# Reading a Charged and Greasy Epitope on Dihydroneopterin Aldolase

How should an antibody grip a surface that is charged at one end, greasy at the other, and lined with exposed backbone in between? That is the problem posed by this site on bacterial 7,8-dihydroneopterin aldolase. A helix offers an arginine and a glutamate among small alanines, while a nearby loop presents a phenylalanine and a proline.

Target, 7,8-dihydroneopterin aldolase: MDTIYLTDLRLEATLGVPAWERALPQPVRLDLELEVELAAAGASDDVADTVDYAAVTERLRAVAADGEYRLLEALAERLAATVLGEFPVAAARLRLDKSGAVPGCGPTGVAIRREAG

Starting antibody, VH and VL: VH: DVQLQESGPSLVKPSQTLSLTCSVTGDLSKVYQVSWIRKFPGNRLEYMGYVFFDGDTGYNPSLKSRISITRDTSKNQYYLDLNSVTTEDTATYYCANLPNNYWGQGTLVTVSA VL: DIVLTQSPATLSVTPGNSVSLSCRASQSVGSNLHWYQQKSHESPRLLIKFVSRLMSGIPSRFSGSGSGTDFTLSINSVETEDFGMYFCQQNPGYLSTFGGGTKLEIK

Predicted structure:
């Protein structure tokens, strides 16, 4: 299975367990890998045979900006559900990072892989 | 496998609230959203709205003043409330997980005095 | 709101002949366009996902094409089991819409 990847996608999300963290959007960094079949697109040079990763980016930014989440895990699940439900991909691997969640720690995050049903 | 099942009254009087339940069983890890769709007697389908696991909802603008879709995660149930019904709300109501193509069997609700 | 307009509303065909059903979107949906069949007393059945991706178990006489705003479901050599309602659907994640449907009936 071939992969399309997007690296260092910057999202703005309403995120955090304490209510004050959800008062302002926070930056979240996303690395995304989409498992797809690329041979048809490579042979045809036809955008209809591949995933529109610009559209994926737009959708994920909108979902992150419009939602409210306590946990980074919940945001990751929703972003995965969005990609798998709206785009013709076999699986999605997401890595989300946020900084400042743990004192004395650099960015912390979650990584998940979810398959289309 | 995932199974969805609609339940609720088959007859509702005009001006009342139509309340339906969608029970979801099976592999719940694949059910991130539930949608409600209805089929009118003339075979027209209407998308009514959705709810995601995170509580996010969206409603058909034609229904937005009367519709509420909610969930109870502890029971794996999803609910449709449609207020102030008229005979034009007579339809077969379905709950579905559209991304993974899971549909309930549908339940006919008749709105009649 | 994205409106999906299906034509014709009714299509009469003799089994063995081929047909094409049209779905036109009021604005571009990219490739996010799907086709369902619904027979009497049954739940809708997904035939084609993302314009042209035939679902498992659906006969190869069904095919889909198009992009953007103009989409077609084709049925080669219609069989008697194919009669019923056909709907296009766009599903941009939050709020989906269905077309008004095409009734495929025996001529």

Numbering runs sequentially along each chain. All the structures and binding effects described here were computed by a structure prediction model, not measured in a laboratory, and whether any of these designs really binds is unknown.

In the starting model, VH covered the helix. Its Asp54 and Asp56 formed salt bridges with target Arg78, and its Tyr32 hydrogen-bonded to target Glu77. VL Phe50 packed against target Glu86, Phe87 and Pro88. Each candidate below is compared with the reference, meaning the leading design at that point.

## VH Tyr32 to Gln, VH Phe52 to Trp, VL Ser31 to Gln

Together, these three CDR edits were predicted to strengthen binding, and the candidate became the reference. VH Gln32 gave up Tyr32's hydrogen bond to target Glu77. VH Trp52 packed on target Arg78 and Ala81, where Phe52 had reached only Arg78. VL Gln31 gained a side-chain hydrogen bond to the backbone of target Ala48 and packed on Pro88; Ser31 had made no steady contact. The larger Trp and longer Gln probably helped, but the pose also shifted, so credit cannot be divided.

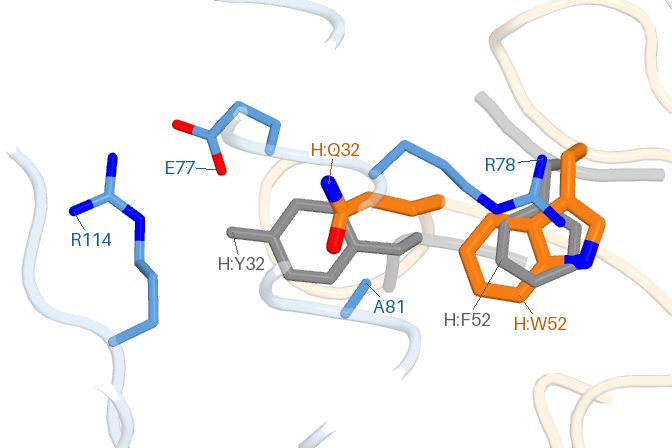
VH Tyr32 to Gln and Phe52 to Trp beside target Glu77, Arg78 and Ala81, with old side chains gray, new ones orange and target residues blue. Dashes in these pictures mark polar contacts in a single prediction; the text goes by what most predictions agree on, which may be fewer bonds.

## VH Leu28 to Ser, VH Pro99 to Ile, VL Asn91 to Leu

This trio brought a further predicted gain and was carried forward. In CDR-H3, VH Ile99 packed on target Gly85, which Pro99 had only grazed. The other edits showed little: VH residue 28 touched nothing steadily before or after, and VL residue 91 exchanged a faint contact with Glu86 for one with Gly85. Ile99's nonpolar bulk is a plausible contributor, though it was not tested alone.

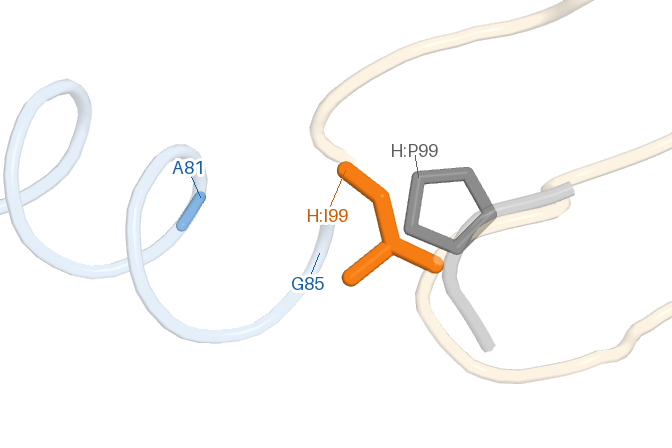
VH Pro99 to Ile near target Ala81 and Gly85.

## VH Phe53 to Leu, VH Ile99 to Val, VL Phe50 to Leu

Trimming three hydrophobic side chains at once led to a large predicted loss, so the reference stayed. There, VH Phe53 packed on target Ala74, Glu77 and Arg78, VH Ile99 on Gly85, and VL Phe50 on Glu86, Phe87 and Pro88. The model could not place the new candidate reliably. All three replacements are smaller, so lost nonpolar surface may be to blame, but no single edit can be singled out.

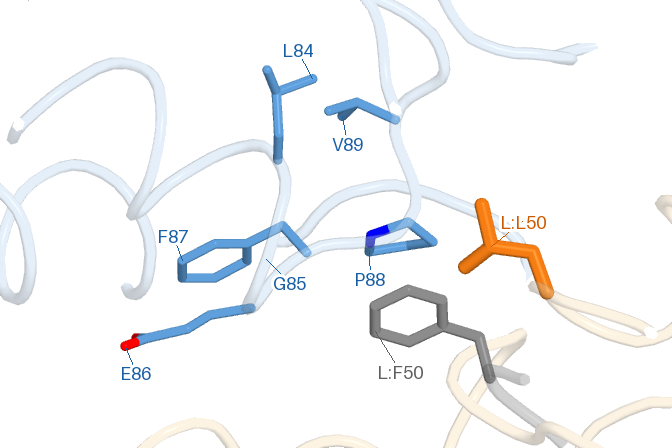
VL Phe50 to Leu beside target Glu86, Phe87 and Pro88.

## VH Ile99 to Thr, VL Gln31 to Val, VL Gly93 to Glu

The candidate fell far behind in the prediction and was set aside. VH Thr99 merely brushed target Ala81 and Gly85. VL Val31 lost both the hydrogen bond to Ala48's backbone and the firm packing on Pro88, while VL Glu93 packed on target Arg59. A nonpolar Val side chain cannot replace Gln's hydrogen bond, which may account for part of the loss.

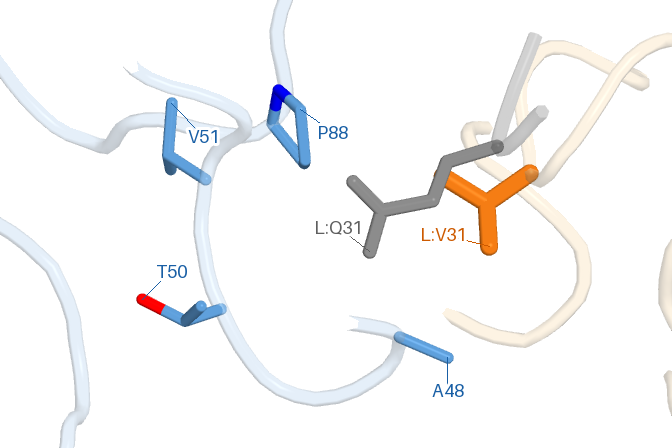
VL Gln31 to Val near target Ala48 and Pro88.

## VH Asn100 to Ile, VL Arg53 to Gln, VL Leu54 to Arg

Here too the predicted loss was large, and the reference was kept. VH Ile100 packed on target Gly117, an improvement on Asn100's slight touch. On the VL side, Arg53 had hydrogen-bonded to the backbone of target Pro88 and packed on that residue; Gln53 hardly reached it. VL residue 54 had no steady contact either way. Gln's shorter side chain may explain the missing anchor.

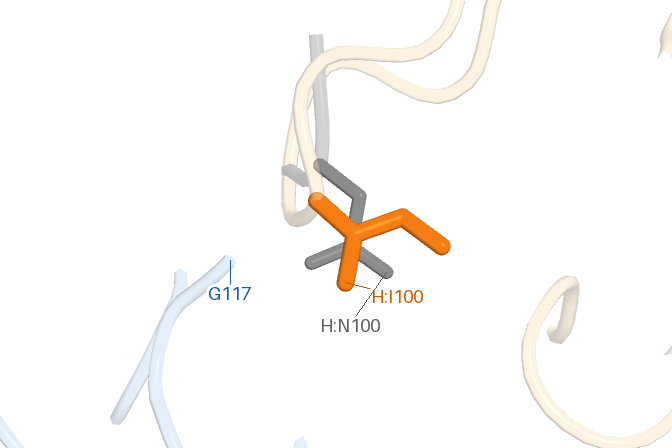
VH Asn100 to Ile at target Gly117.

## VH Trp52 to Tyr, VH Ile99 to Ser, VL Phe50 to Asn

This combination was predicted to weaken binding, plainly but less severely than the previous one, and was not adopted. VH Tyr52 kept the packing on target Arg78 and Ala81, adding Thr82 and a hydrogen bond to Glu86. Elsewhere, VH Ser99 lost its firm packing on Gly85, and VL Asn50 held only Pro88 of Phe50's three partners. The small, polar replacements at those two positions probably outweighed Tyr52's new contacts.

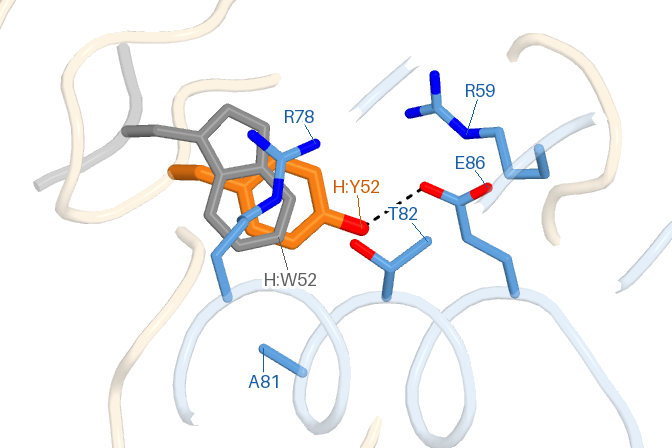
VH Trp52 to Tyr near target Arg78, Ala81, Thr82 and Glu86.

## VL Phe50 to Leu, VL Gly93 to Ala, VL Tyr94 to Phe

A large predicted loss followed these three VL edits, leaving the reference in place. It had used Phe50 against target Glu86, Phe87 and Pro88, and Tyr94 in a hydrogen bond to Asp66; Gly93 made only light contacts. Phe94 lacks the hydroxyl needed for Tyr94's side-chain hydrogen bond, and Leu50 is not aromatic. Either change could have hurt, but the model gave no dependable arrangement to decide between them.

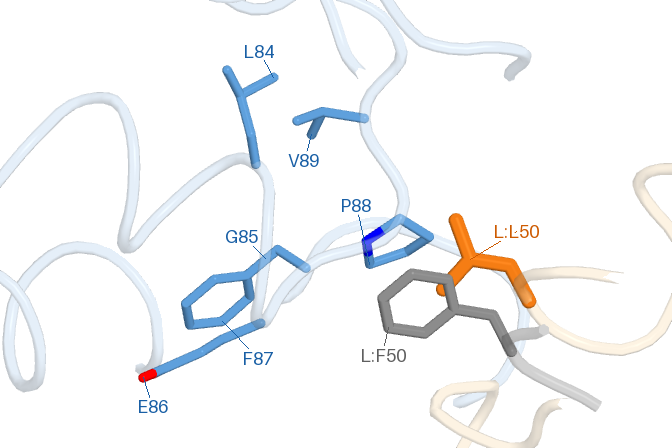
VL Phe50 to Leu beside target Glu86, Phe87 and Pro88.

## VH Trp52 to Glu, VH Phe53 to His, VL Phe50 to Leu

The prediction put this candidate far behind, and it was dropped. VH Trp52 and Phe53 had covered target Arg78 along with neighboring helix residues, while VL Phe50 covered the Phe87-Pro88 loop. No trustworthy pose emerged for the replacements. Glu52 could in principle attract Arg78, but it lacks Trp's broad aromatic surface, a likely cost here.

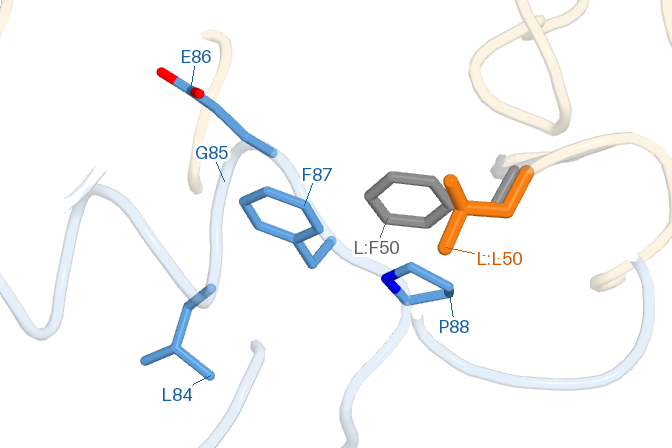
VL Phe50 to Leu, laid onto the earlier design's pose, near target Glu86, Phe87 and Pro88.

## VH Asp54 to Asn, VH Ile99 to Tyr, VL Tyr94 to Trp

This one came out roughly level with the reference in the prediction, so the reference did not change. VH Asn54 lost Asp54's salt bridge with target Arg78 but still packed on Tyr69 and hydrogen-bonded to the backbone of Glu68. VH Tyr99 packed on Ala81, Gly85 and Glu86, with a hydrogen bond to Glu86. VL Trp94 lost the bond to Asp66. Tyr99's added contacts may have offset the lost charge pairing.

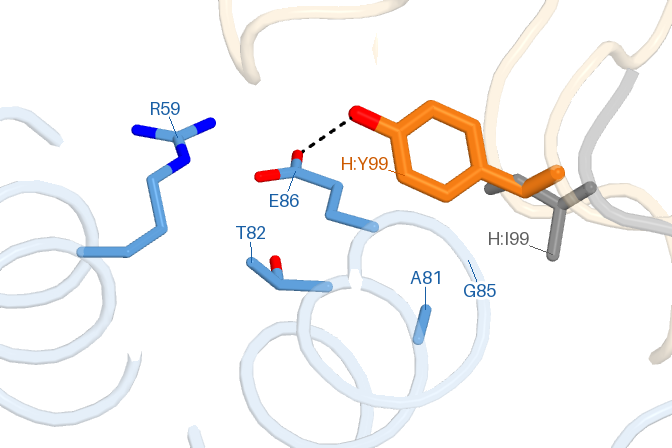
VH Ile99 to Tyr near target Ala81, Gly85 and Glu86.

## VL Asn32 to Arg, VL Phe50 to Arg, VL Gly93 to Arg

Three new arginines in VL produced a large predicted loss, and the candidate was rejected. In the reference, Asn32 and Gly93 made only light contacts, whereas Phe50 packed firmly on target Glu86, Phe87 and Pro88. The model found no reliable placement for the arginines. A charged side chain is probably a poor substitute for Phe50 against Phe87 and Pro88.

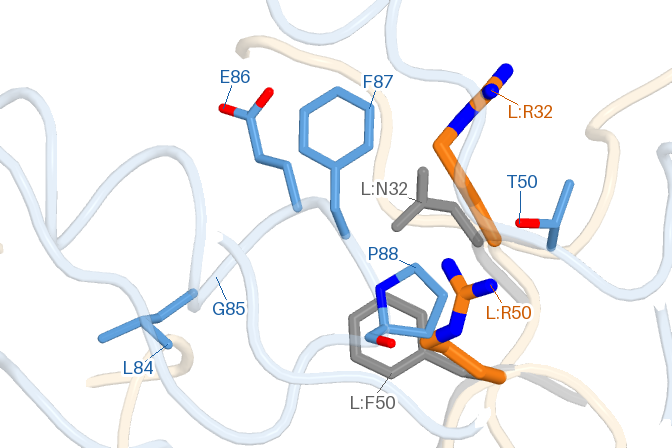
VL Asn32 to Arg and Phe50 to Arg, laid onto the earlier design's pose, near target Glu86, Phe87 and Pro88.

## VL Leu91 to Asn, VL Pro92 to Lys, VL Leu95 to Ile

With these CDR-L3 edits the candidate moved ahead in the prediction and became the new reference. VL Asn91, the residue originally found there, now hydrogen-bonded through its side chain to the backbone of target Gly85, which Leu91 had barely met. Residues 92 and 95 made no steady contact before or after. VL Gln31 lost its packing on Pro88 but kept its hydrogen bond to Ala48's backbone. Asn91's polarity offers a reasonable, unisolated explanation for the gain.

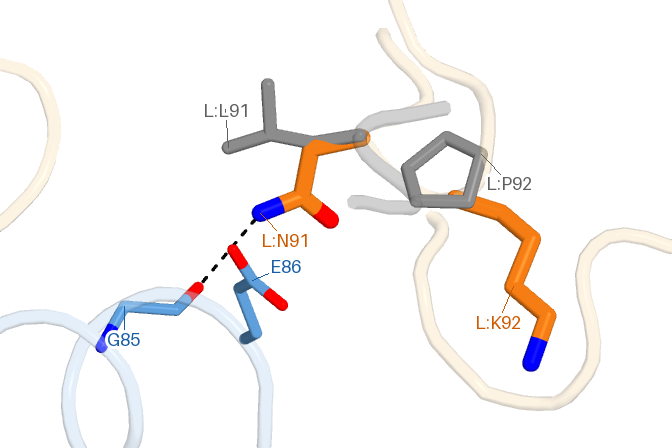
VL Leu91 to Asn and Pro92 to Lys near target Gly85 and Glu86.

## VH Phe53 to Ser, VL Lys49 to Arg, VL Phe50 to Pro

These edits were predicted to weaken binding greatly, so the reference held. VH Ser53 lost Phe53's packing on target Ala74 and Arg78, and VL Pro50 kept only Pro88. VL Arg49, a framework residue, preserved Lys49's hydrogen bond to Gly117's backbone. As the pose shifted, VH Asp54 lost Tyr69, though VH Trp52 and Ile99 gained contacts. Losing two aromatic side chains probably cost more than those gains returned.

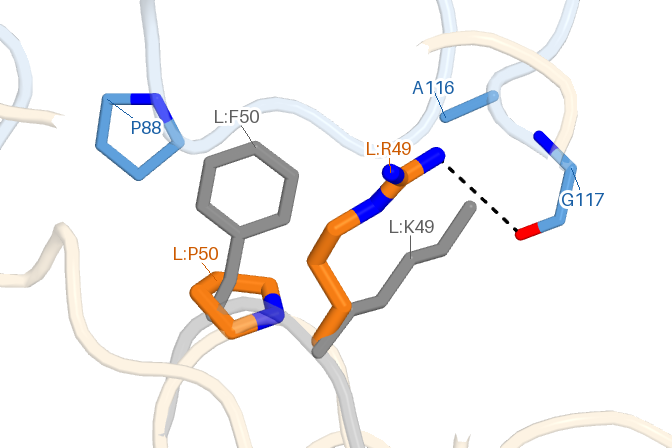
VL Lys49 to Arg and Phe50 to Pro, with the old binder laid onto the new pose, near target Pro88 and Gly117.

## VH Trp52 to Arg, VL Gln31 to Tyr, VL Phe50 to Asn

Another large predicted loss, and no change of reference. VH Trp52 had packed on target Arg78 and Ala81, VL Gln31 had bonded to Ala48's backbone, and VL Phe50 had covered Glu86, Phe87 and Pro88. None of the replacements could be placed with confidence. Arg52 would bring positive charge towards Arg78, a likely source of repulsion.

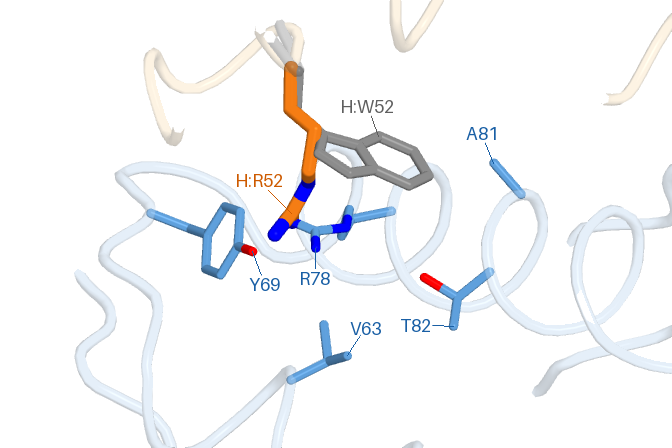
VH Trp52 to Arg, laid onto the earlier design's pose, near target Arg78 and Ala81.

## VH Asp54 to Ser, VH Ile99 to Met, VL Phe50 to Tyr

This candidate trailed the reference by a wide margin in the prediction and went no further. VH Asp54 had joined target Tyr69 and Arg78, VH Ile99 had packed on Gly85, and VL Phe50 had gripped the Phe87-Pro88 loop. Ser54 carries no charge to pair with Arg78, one possible cause. Tyr50 retained an aromatic ring, yet the model still settled on no dependable pose.

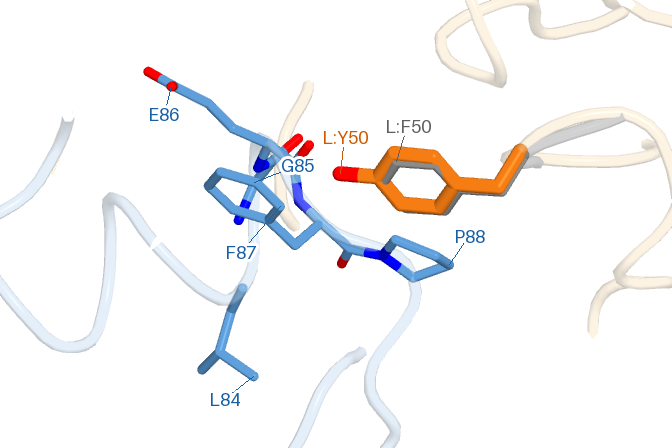
VL Phe50 to Tyr, laid onto the earlier design's pose, near target Glu86, Phe87 and Pro88.

## VH Phe53 to Val, VH Asp54 to Phe, VL Phe50 to Met

The outcome was a large predicted loss, and the reference remained. VH Phe53's packing on target Ala74 and Arg78, VH Asp54's bonds to Tyr69 and Arg78, and VL Phe50's loop contacts were all put at risk together. The replacements had no reliable pose. Phe54 is neither charged nor polar, so it could not restore Asp54's interactions.

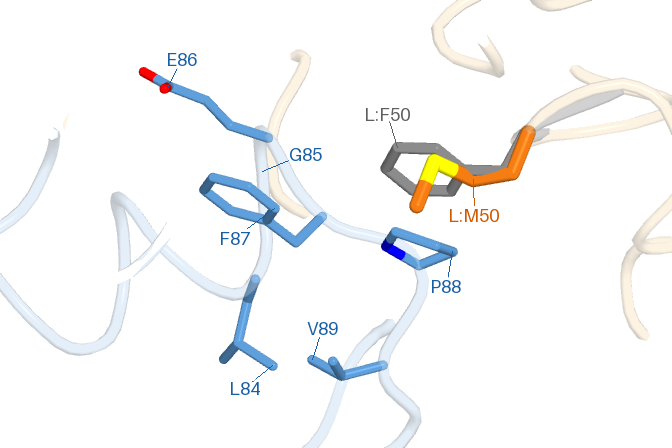
VL Phe50 to Met, laid onto the earlier design's pose, near target Glu86, Phe87 and Pro88.

## VH Asp54 to Pro, VH Asp56 to Ser, VL Lys49 to Arg

Predicted binding dropped sharply, and these edits were discarded. VH Asp54 and Asp56 had both formed salt bridges with target Arg78, and VL Lys49 had hydrogen-bonded to Gly117's backbone. The model offered no confident arrangement for the new residues. Removing both negative charges opposite Arg78 is the likeliest problem.

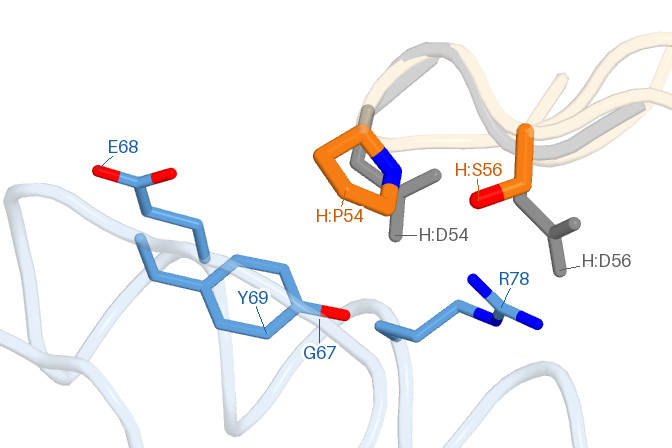
VH Asp54 to Pro and Asp56 to Ser, laid onto the earlier design's pose, near target Tyr69 and Arg78.

## VH Asp56 to Glu, VL Phe50 to Tyr, VL Arg53 to Gly

This set also fell far short of the reference in the prediction. VH Glu56 preserved the charge of Asp56, which had paired with target Arg78, but on a longer side chain. VL Gly53 has no side chain to replace Arg53's hydrogen bond to Pro88's backbone, a plausible contributor. With no dependable pose, the effects of these edits and Tyr50 remain entangled.

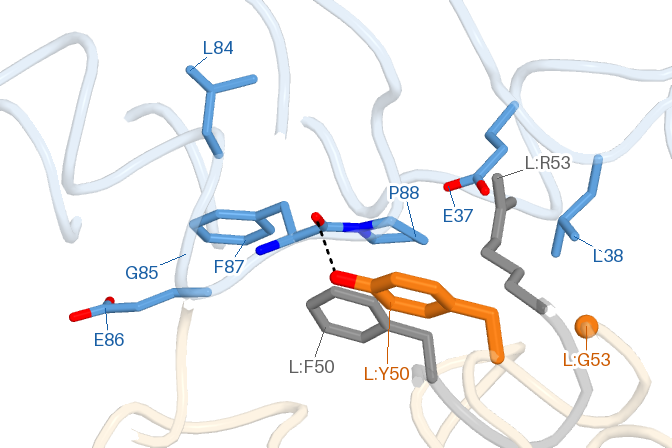
VL Phe50 to Tyr and Arg53 to Gly near target Glu86, Phe87 and Pro88.

## The design that led at the end

The overall leader was the candidate that introduced VL Asn91, Lys92 and Ile95 on top of the earlier accepted edits. It was predicted to be far stronger than the starting antibody, with a confidently modelled interface.

Final antibody, VH and VL: VH: DVQLQESGPSLVKPSQTLSLTCSVTGDSSKVQQVSWIRKFPGNRLEYMGYVWFDGDTGYNPSLKSRISITRDTSKNQYYLDLNSVTTEDTATYYCANLINNYWGQGTLVTVSA VL: DIVLTQSPATLSVTPGNSVSLSCRASQSVGQNLHWYQQKSHESPRLLIKFVSRLMSGIPSRFSGSGSGTDFTLSINSVETEDFGMYFCQQNKGYISTFGGGTKLEIK

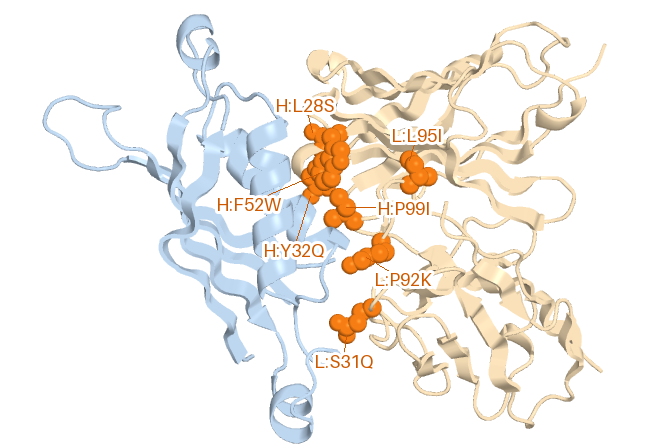
The whole final complex, with the target pale blue, the binder pale orange and side chains that differ from the start shown as orange spheres.

## What this target wants from a binder

The predictions favor negative charge facing target Arg78, supplied by VH Asp54 and Asp56. Asn54 was tolerated alongside Tyr99, but Ser, Phe and Pro at 54, and Ser and Glu at 56, all appeared in much weaker candidates. Around that charge, the aromatic pair VH Trp52 and Phe53 suits the helix. Tyr52 kept good contacts in a losing combination, so its own effect is unclear.

At the greasy loop, VL Phe50 is the side chain to keep against target Glu86, Phe87 and Pro88. Leu, Met, Asn, Arg, Pro and even Tyr all came with predicted losses, though never as single edits. VH position 99 favors enough bulk to cover Gly85: Ile served well and Tyr held level in company, while Val, Thr, Ser and Met appeared in losing sets.

The exposed backbone calls for side chains that can hydrogen-bond: VL Gln31 to Ala48, Asn32 to Glu86, Lys49 to Gly117, Arg53 to Pro88 and Asn91 to Gly85. Arg49 could preserve its contact, but Val31 and Gln53 lost theirs. It seems wise to avoid stripping away these polar anchors, removing the acidic pair, or replacing the aromatic contacts with small or charged residues. Because edits arrived in groups, these remain predicted preferences, best tested one position at a time.